# Interface mutations in a minibinder against an antirestriction protein

The binder covers a mostly helical surface of an antirestriction protein from Gammaproteobacteria. A cluster of aromatic side chains lies in the middle of this surface, flanked by a glutamate on one side and by a loop and helix rich in polar residues on the other.

Target sequence: NSGRNIKMLNGEMHIGIPNVIQITVEIMGAYAYFCPETVSMFVSEYVTDYCNPSVDFYEFEKGHGYFFPSSQRKFNVLNPREETVYTVDADEFGIAITLYTYDCIIHADTSELSPDNLAKSKSDLVKIKQLRDYLYNYAMQNFNSGNLKYITQG

Starting binder, 94 residues: SSAEAREIYERLQAAFGGDPDNEIILIPEDELSPEDDLPGLRLTGRIIVRLKRKYAHSALFKIGDIAKDFPEAIVLSEPDPDDPDHVVLNVYVP

Here is the predicted structure of the unmutated complex.
């Protein structure tokens, strides 16, 4: 149960690689450049029927959004804790990838950063934690699906 | 342009090329294949930056500096299919 209706969500879809990069850099700063890798890692680890994912970015509120798969509408996602596969729609899938991406970034190793870059990273990571928490709450309020809760693993 | 691609390559080589576990490769315009293209873009070069993950964060900030000087360049990361301890950053230069 996605509960999604694009007209009801009143958001903006950013379509195509240049537009997705532009909006994610505005939202996440330099860490946006790792999003393609984390999307690929999520698909490789948890999804068996979607190779080479192409994603857009759905901005449901100014400065808040999630990746949105460009072509496929249903996805089979493994919950590794329960070893159970859940079928989710495109919005739920995109939210899961985006939460995974934020978590990967938040937990990344900062030990090699110069003092100047460490300060920039710290500010960006605070913002990314806020983005993650906001998206999680949005998802739980608007996609009250048991499937979504199990694939996001809060 | 081809000159921009070479300049970006030289900056990345200077920053990360000293560690033998890193690899920076320039694919110039005359060596690009159809697989190197991005939808809607004609490229004059592609730089492939394969780095150990411990350098990933510093590479992001270096890429950010490059993006300011070369705003048409597109940076896309991907996992290294052969080694999970590395990350690949692709710089596509129109």
């Amino acid at each position: 149960n996605s509960g999604r209706n694009i007209k009801m969500l009143n958001g903006e879809m950013h379509i195509g690689i240049p537009n997705v990069i532009q909006i994610t850099v505005e939202i996440m700063g330099a860490y946006a450049y790792f999003c393609p890798e984390t999307v690929s890692m999520f698909v490789s680890e948890y999804v068996t029927d979607y190779c080479n994912p192409s994603v857009d970015f759905y901005e449901f509120e100014k400065g808040h959004g999630y990746f949105f798969p460009s072509s496929q509408r249903k996805f089979n996602v493994l919950n590794p804790r329960e070893e159970t596969v859940y079928t989710v729609d495109a919005d739920e899938f995109g939210i899961a990838i985006t939460l995974y991406t934020y978590d990967c970034i938040i937990h990344a190793d900062t030990s090699e950063l110069s003092p100047d870059n460490l300060a920039k990273s710290k500010s960006d990571l605070v913002k990314i934690k806020q983005l993650r928490d906001y998206l999680y709450n949005y998802a739980m309020q608007n996609f009250n699906s048991g499937n979504l809760k199990y694939i996001t693993q809060g | 342009s081809s000159a921009e691609a070479r300049e970006i390559y030289e900056r990345l080589q200077a920053a990360f090329g000293g560690d033998p576990d890193n690899e920076i490769i320039l694919i110039p315009e005359d060596e690009l294949s159809p697989e190197d293209d991005l939808p809607g873009l004609r490229l004059t070069g592609r730089i492939i930056v394969r780095l150990k993950r411990k350098y990933a964060h510093s590479a992001l900030f270096k890429i950010g500096d490059i993006a300011k000087d070369f705003p048409e360049a597109i940076v896309l990361s991907e996992p290294d299919p052969d080694d999970p301890d590395h990350v690949v950053l692709n710089v596509y230069v129109p």

All structures and changes in binding described here are computed, and none has been checked by measurement.

In the starting model, binder helix 2 lies across the target's Ala30, Tyr31, Tyr33 and Phe34, and reaches the target segment from Ala108 to Ser121. Binder strand 3 runs past the target's Tyr33, Glu37, Ser40 and Met41. Every mutation is in the binder, and each mutant is compared with the baseline, the best design up to that point.

## Helix 2 and the neighbouring strands

For the F61Y+G64V mutant, binding to the target probably improves. The binder's Phe61 sits among target residues Ala30, Leu113, Asn117, Lys120 and Ser121. Tyrosine keeps these neighbours, also meets the target's Tyr31, and hydrogen bonds to its Asp124. Further along helix 2, Val64 reaches target Ala30 where glycine had no stable contact, while binder Leu76 loses touch with target Ile17. A ring tipped with a hydroxyl seems to suit this partly polar site, although either mutation could account for the gain. Both enter the baseline.

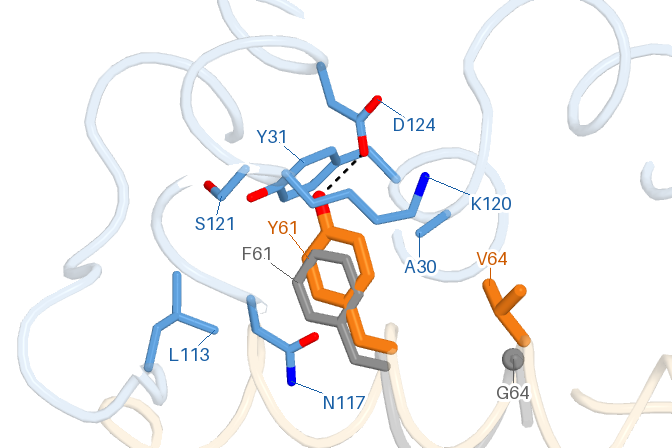
F61Y+G64V near target Ala30, Tyr31 and Asp124, with old side chains in gray, new ones in orange and target residues in blue. Throughout, dashed lines are the polar contacts of just the one model drawn; the discussion ignores those that don't recur across predictions.

Once A67F+V87Q is introduced, the predicted interaction weakens greatly. Ala67 in binder helix 2 only grazes the target's Tyr33, and Val87 in binder strand 4 rests against its Glu37. The mutant cannot be placed reliably on the target, so crowding by the new ring and a poor fit of the longer, polar glutamine remain conjectures.

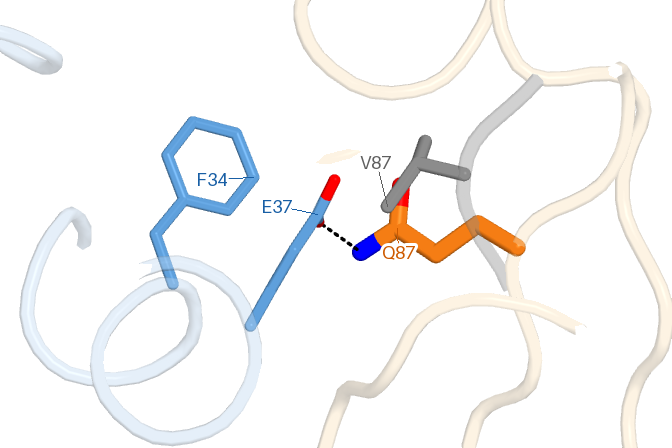
V87Q beside the target's Phe34 and Glu37.

Introduced into this binder, L60M+Y61R is a major setback for predicted binding. In the baseline, binder Leu60 nestles among the target's Ala30, Tyr31, Tyr33 and Phe34. Methionine is more flexible, and arginine replaces the adjacent tyrosine ring with a charged chain. Either could loosen the packing, but no dependable model of the complex emerges.

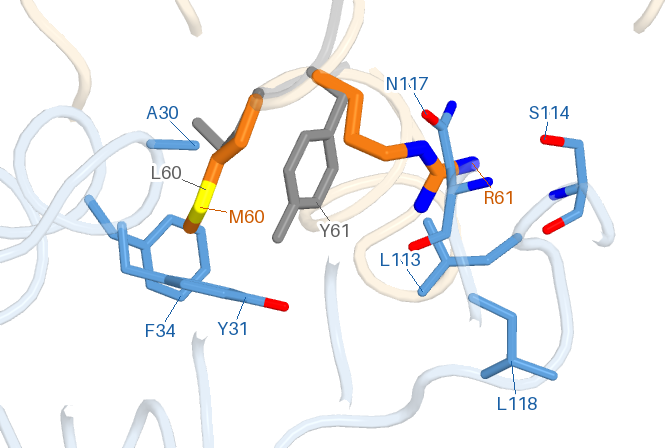
L60M+Y61R laid onto the baseline pose, with target Ala30, Tyr31, Phe34, Leu113 and Asn117.

With Y61Q+I74W on the binder, computed binding is far down against the baseline. Glutamine removes the ring that lies against the target's Tyr31 and Leu113. Tryptophan adds considerable bulk to binder strand 3, where Ile74 just brushes target Pro18. The mutant's placement is uncertain, and the two effects cannot be separated.

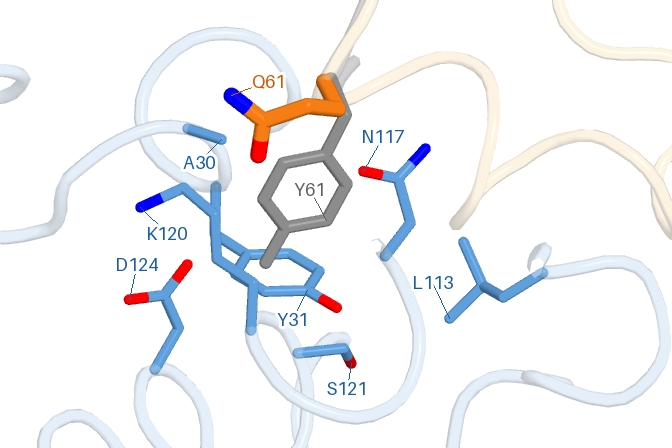
Y61Q laid onto the baseline pose, among target Tyr31, Leu113, Lys120 and Asp124.

The Y61Q+D85M mutant's predicted affinity for the target decreases sharply. Binder Asp85 lies in a loop with no lasting target contact, so losing the packing of Tyr61 and its hydrogen bond to target Asp124 is the more obvious explanation. Without a trustworthy pose, an effect of the loop mutation cannot be excluded.

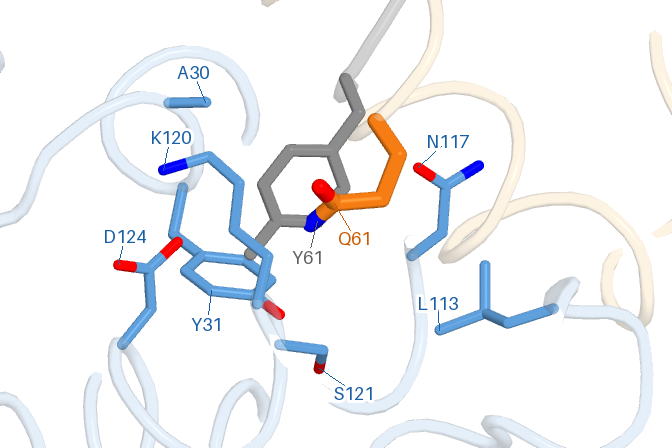
Y61Q with the target's Ala30, Asn117, Ser121 and Asp124.

For the V64I+V75L mutant, binding probably deteriorates. Binder Ile64 keeps the contact with target Ala30 and adds Tyr33, which position 75 in binder strand 3 touches as either valine or leucine. Binder Ser77 also gains a main-chain hydrogen bond with that tyrosine. However, the binder's Lys54, His57 and Ile63 lose their packing against the target's Glu112, Leu113 and Tyr33, respectively. The larger side chains may shift helix 2 enough to cost more than they add.

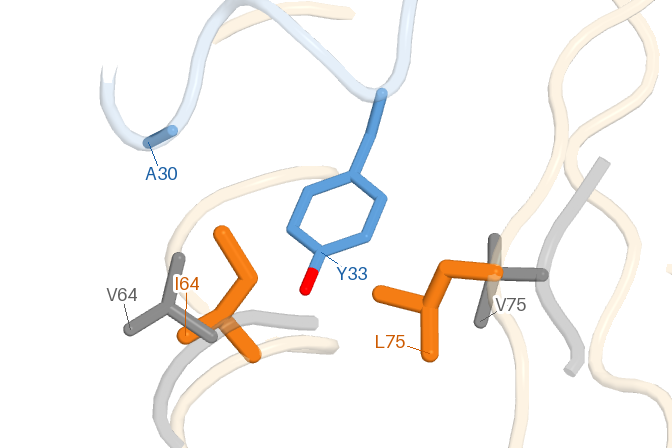
V64I+V75L next to target Ala30 and Tyr33.

Once Y61N+D69E is introduced, the modelled interaction becomes much weaker. Asparagine is probably too short to span the site as tyrosine does, from the target's Ala30 to its Asp124. The other mutation preserves the charge at a helix 2 position that has no regular target partner. The bound arrangement is too uncertain to test this reading, and the baseline remains F61Y+G64V.

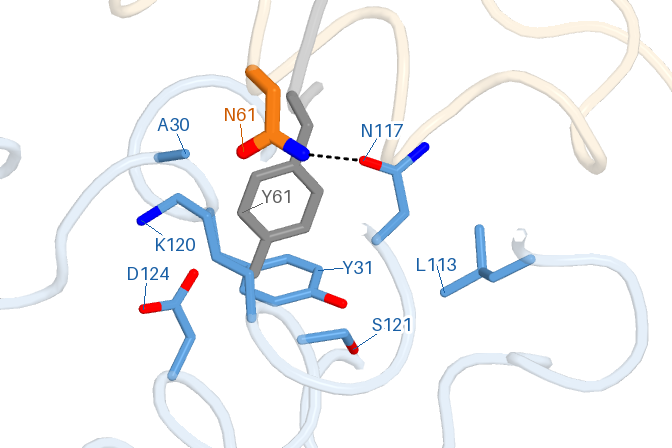
Y61N among target Ala30, Tyr31, Leu113 and Asp124.

## Helix 2 and the target's Glu37 and Asp124

R53A+V87A is a large setback for computed binding. Arg53 in binder helix 2 forms a salt bridge with the target's Glu37, and binder Val87 leans on the same glutamate. Alanine cannot pair with the charge and offers less surface for packing. Removing both supports may explain why the mutant has no well-defined position on the target.

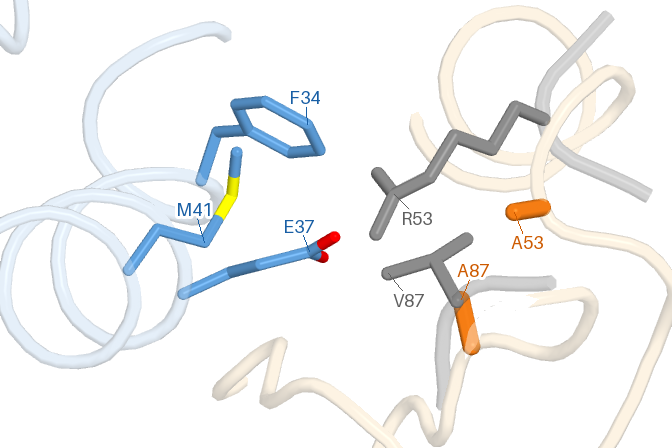
R53A+V87A with target Phe34, Glu37 and Met41.

With R53L+H57W on the binder, predicted binding falls far below the baseline. Leucine cannot keep the salt bridge to target Glu37. Binder His57 hydrogen bonds to the target's Tyr31 and fits against its Ala108 and Leu113, in a space that may be too small for tryptophan. The new contacts cannot be assigned with confidence.

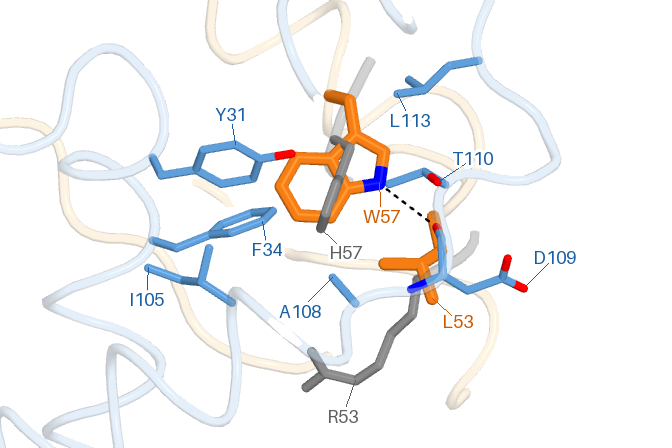
R53L+H57W near the target's Tyr31, Phe34, Ala108 and Leu113.

The I47L+Y61Q+H86L mutant's expected affinity decreases greatly. Neither Ile47 in binder strand 2 nor His86 in strand 4 consistently touches the target. The only direct contacts at stake are those of binder Tyr61, although the strand mutations might disturb the binder's own fold. No reliable pose is available to distinguish these possibilities.

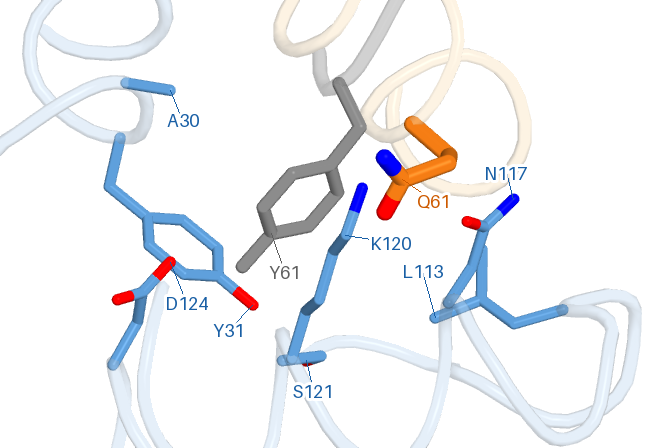
Y61Q beside target Tyr31, Asn117, Lys120 and Asp124.

For the R53K+I63V+E78D mutant, binding probably deteriorates severely. Each mutation preserves chemical character but shortens a side chain. Lysine has less reach than arginine toward the target's Glu37, valine offers less surface to its Tyr33, and aspartate replaces a binder strand 3 residue that only skims Glu37. The complex is poorly defined, but the result suggests that length and shape matter at one or more of these positions.

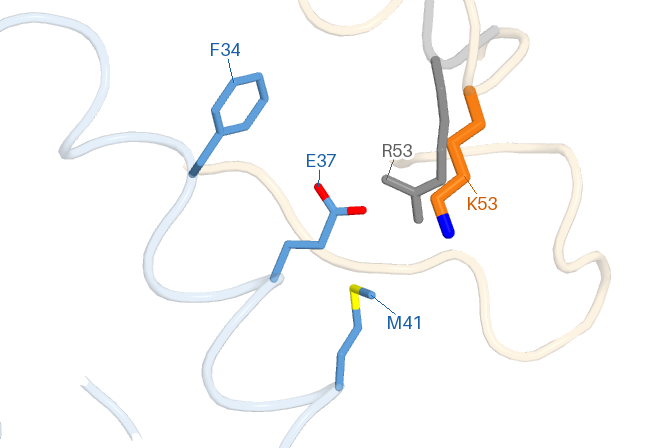
R53K with the target's Phe34, Glu37 and Met41.

Once Y61Q+V64D is introduced, the predicted interaction strengthens. The contacts do not explain this. Binder Tyr61 gives up its packing and its hydrogen bond to target Asp124, Val64 gives up target Ala30, and neither replacement finds a stable partner. Since the earlier Y61Q mutants all fare much worse, Asp64 may be the helpful change, but those mutants carry other mutations too. A ring at position 61 is evidently dispensable in this setting. Gln61 and Asp64 both enter the baseline.

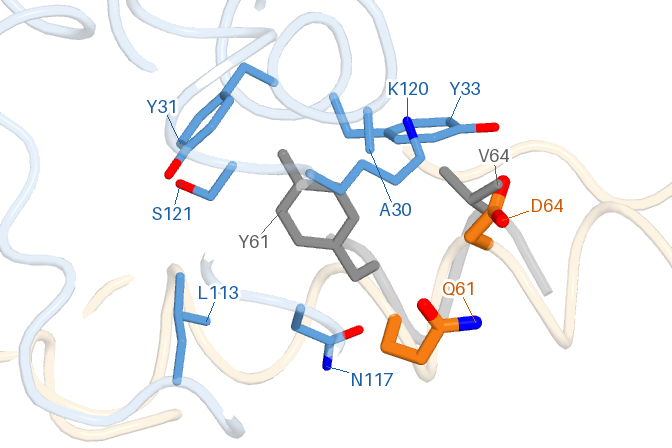
Y61Q+V64D near target Ala30, Tyr31, Tyr33 and Asn117.

## Strand 3 and the target's aromatic cluster

Introduced into this baseline, E78D+P79S is a substantial setback for modelled binding. Pro79 in binder strand 3 lies against the target's Glu37, Ser40 and Met41, whereas serine retains only Glu37. Binder position 78 stays marginal, with aspartate lightly touching target Glu37 and Ser40. The loss of proline's nonpolar ring and backbone rigidity is a plausible cause, though it is not tested alone.

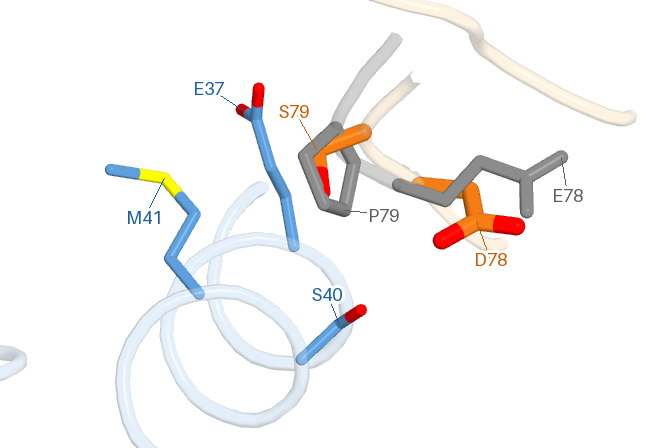
E78D+P79S beside target Glu37, Ser40 and Met41.

With L51I+L60A+Q61Y on the binder, predicted binding is far up on the baseline. The restored Tyr61 regains its packing and its hydrogen bond to target Asp124, and also bonds to the backbone of target Ser121. Binder Ala60 touches the target's Ala30, Tyr31 and Phe34 just as leucine did, while position 51 in strand 2 has no persistent target contact before or after.

Nearby, binder Lys54 gains a salt bridge with target Glu112, binder Tyr55 settles against the same glutamate, and binder His57 reaches target Thr110. A smaller residue at position 60 may let helix 2 sit more snugly, but the credit cannot be divided among the mutations. All three are carried forward, alongside Asp64.

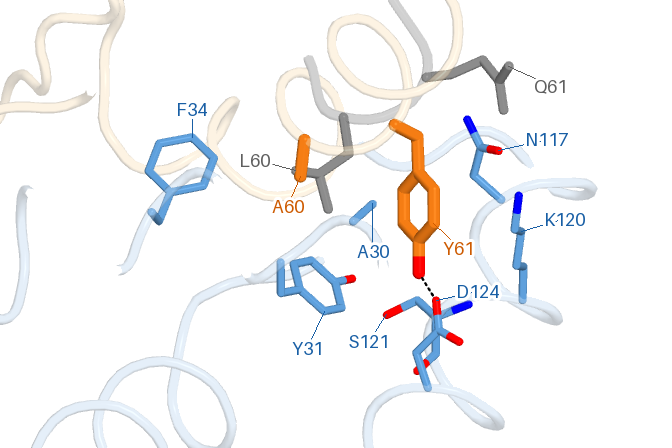
L60A+Q61Y among the target's Ala30, Tyr31, Phe34, Ser121 and Asp124.

The R53Y+S77G mutant's computed affinity decreases steeply. Binder Ser77 hydrogen bonds to the target backbone at Tyr33 and Glu37 and rests against Phe34. Glycine has no hydroxyl and may loosen strand 3, while tyrosine at position 53 lacks the charge that pairs with target Glu37. Losing both polar anchors would be consistent with the absence of a convincing bound model.

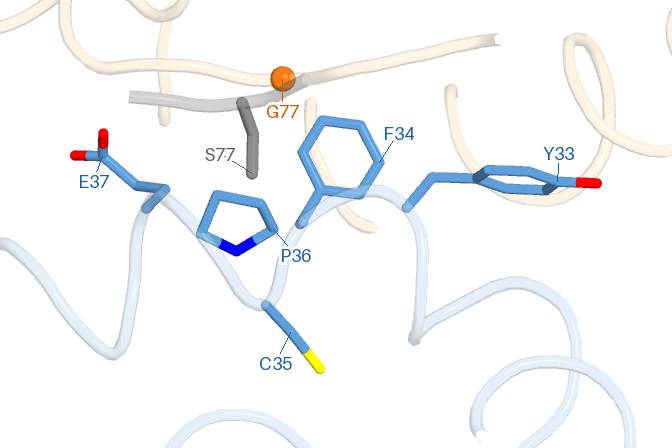
S77G alongside the target stretch from Tyr33 to Glu37.

For the A60F+E78R mutant, binding probably becomes much worse. Binder Ala60 faces the target's Ala30, Tyr31 and Phe34, where a phenyl ring may find too little room. Arginine reverses the charge at binder position 78, which has only a glancing contact with target Glu37. Crowding is an inference, since the mutant's orientation on the target is unresolved.

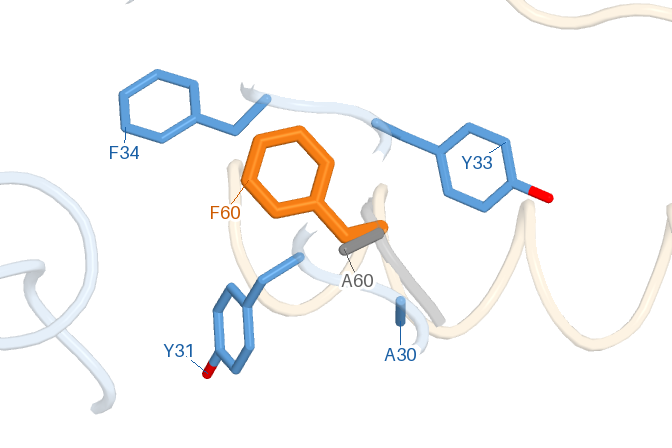
A60F with target Ala30, Tyr31, Tyr33 and Phe34.

Once R53M+A59R+I63E is introduced, the interaction is expected to weaken drastically. Methionine removes the charge facing target Glu37. The other mutations put charges on helix 2 beside the aromatic cluster, where binder Ala59 grazes target Phe34 and binder Ile63 lies against target Tyr33. Partly burying a charge is usually costly, but there is no credible pose to show which change matters most.

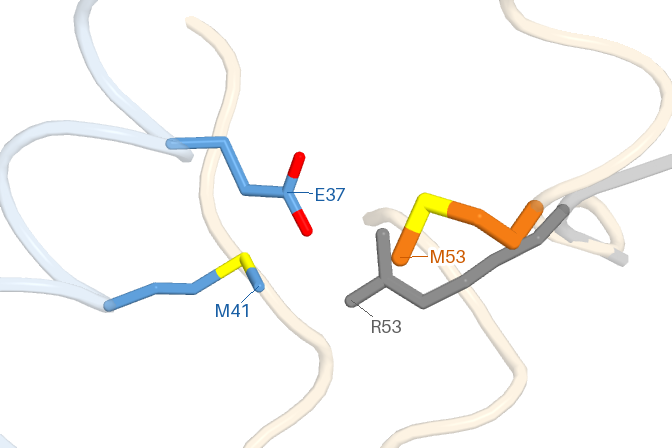
R53M laid onto the baseline pose, near target Glu37 and Met41.

Introduced into this binder, A56V+S77F is a serious setback for predicted binding. Val56 in binder helix 2 touches target Phe34 as alanine did. Binder Phe77 lies against the target's Tyr33 and Phe34 and makes main-chain hydrogen bonds with Tyr33 and Glu37, but the bonds from the serine hydroxyl are gone. Binder Asp64 gains a hydrogen bond to target Tyr33, and binder Leu76 meets target Ile21 and Pro36. Across the interface, the binder's Lys54 and His57 let go of the target's Glu112 and Thr110, respectively. The added bulk may tilt the binder away from that loop, and the baseline is retained.

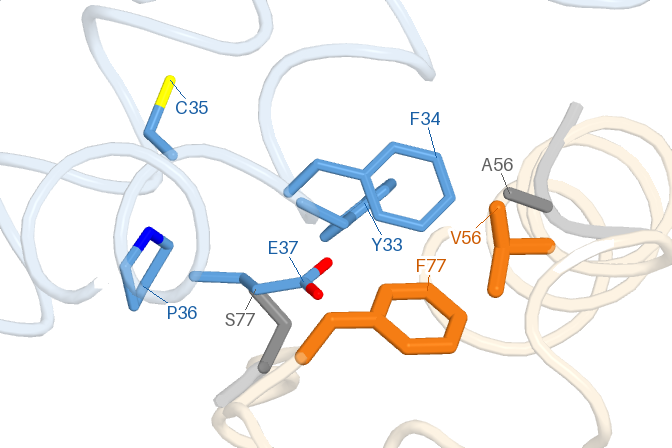
A56V+S77F beside the target's Tyr33, Phe34, Pro36 and Glu37.

## The whole interface

The best design differs from the start by L51I+L60A+F61Y+G64D. It is predicted to bind far better than the starting binder, and its interface is modelled with confidence.

Final binder sequence: SSAEAREIYERLQAAFGGDPDNEIILIPEDELSPEDDLPGLRLTGRIIVRIKRKYAHSAAYKIDDIAKDFPEAIVLSEPDPDDPDHVVLNVYVP

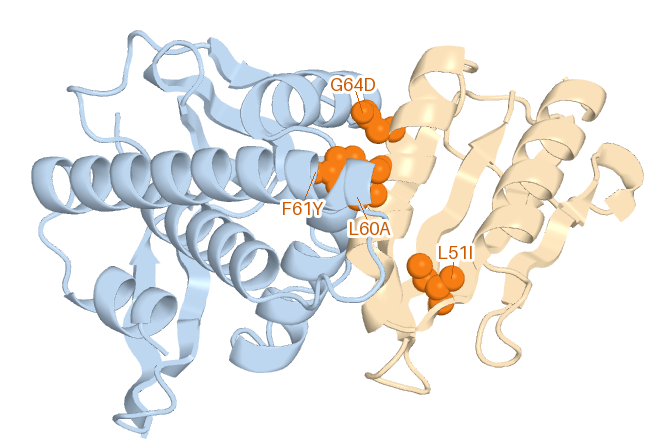
The final complex, with the target in pale blue, the binder in pale orange and the side chains that differ from the start as orange spheres.

The predictions favor a binder whose helix 2 fits closely over the target's aromatic cluster, with small side chains at positions 56 and 60 and a nonpolar Ile63 against target Tyr33. At binder position 61, the best design has tyrosine, which combines broad packing with a hydrogen bond to target Asp124. Glutamine there fares well only in the mutant that also introduces Asp64. That aspartate lies against the target's Ala30 and Tyr33 in the final model, though its own contribution is unclear. The binder's Lys54, Tyr55 and His57 supply a positive charge and rings that engage the target loop from Ala108 to Leu113.

Around the target's Glu37, the predictions favor keeping binder Arg53 for the salt bridge, Ser77 for hydrogen bonds to the target backbone, and Pro79 and Val87 for compact packing. They disfavor mutants that replace Arg53, put charges at binder positions 59 and 63, or add bulk at positions 56, 57, 60 or 77. Larger side chains can gain local contacts while others are lost across the interface. Because every mutant combines several mutations, these preferences are better supported as a set than position by position.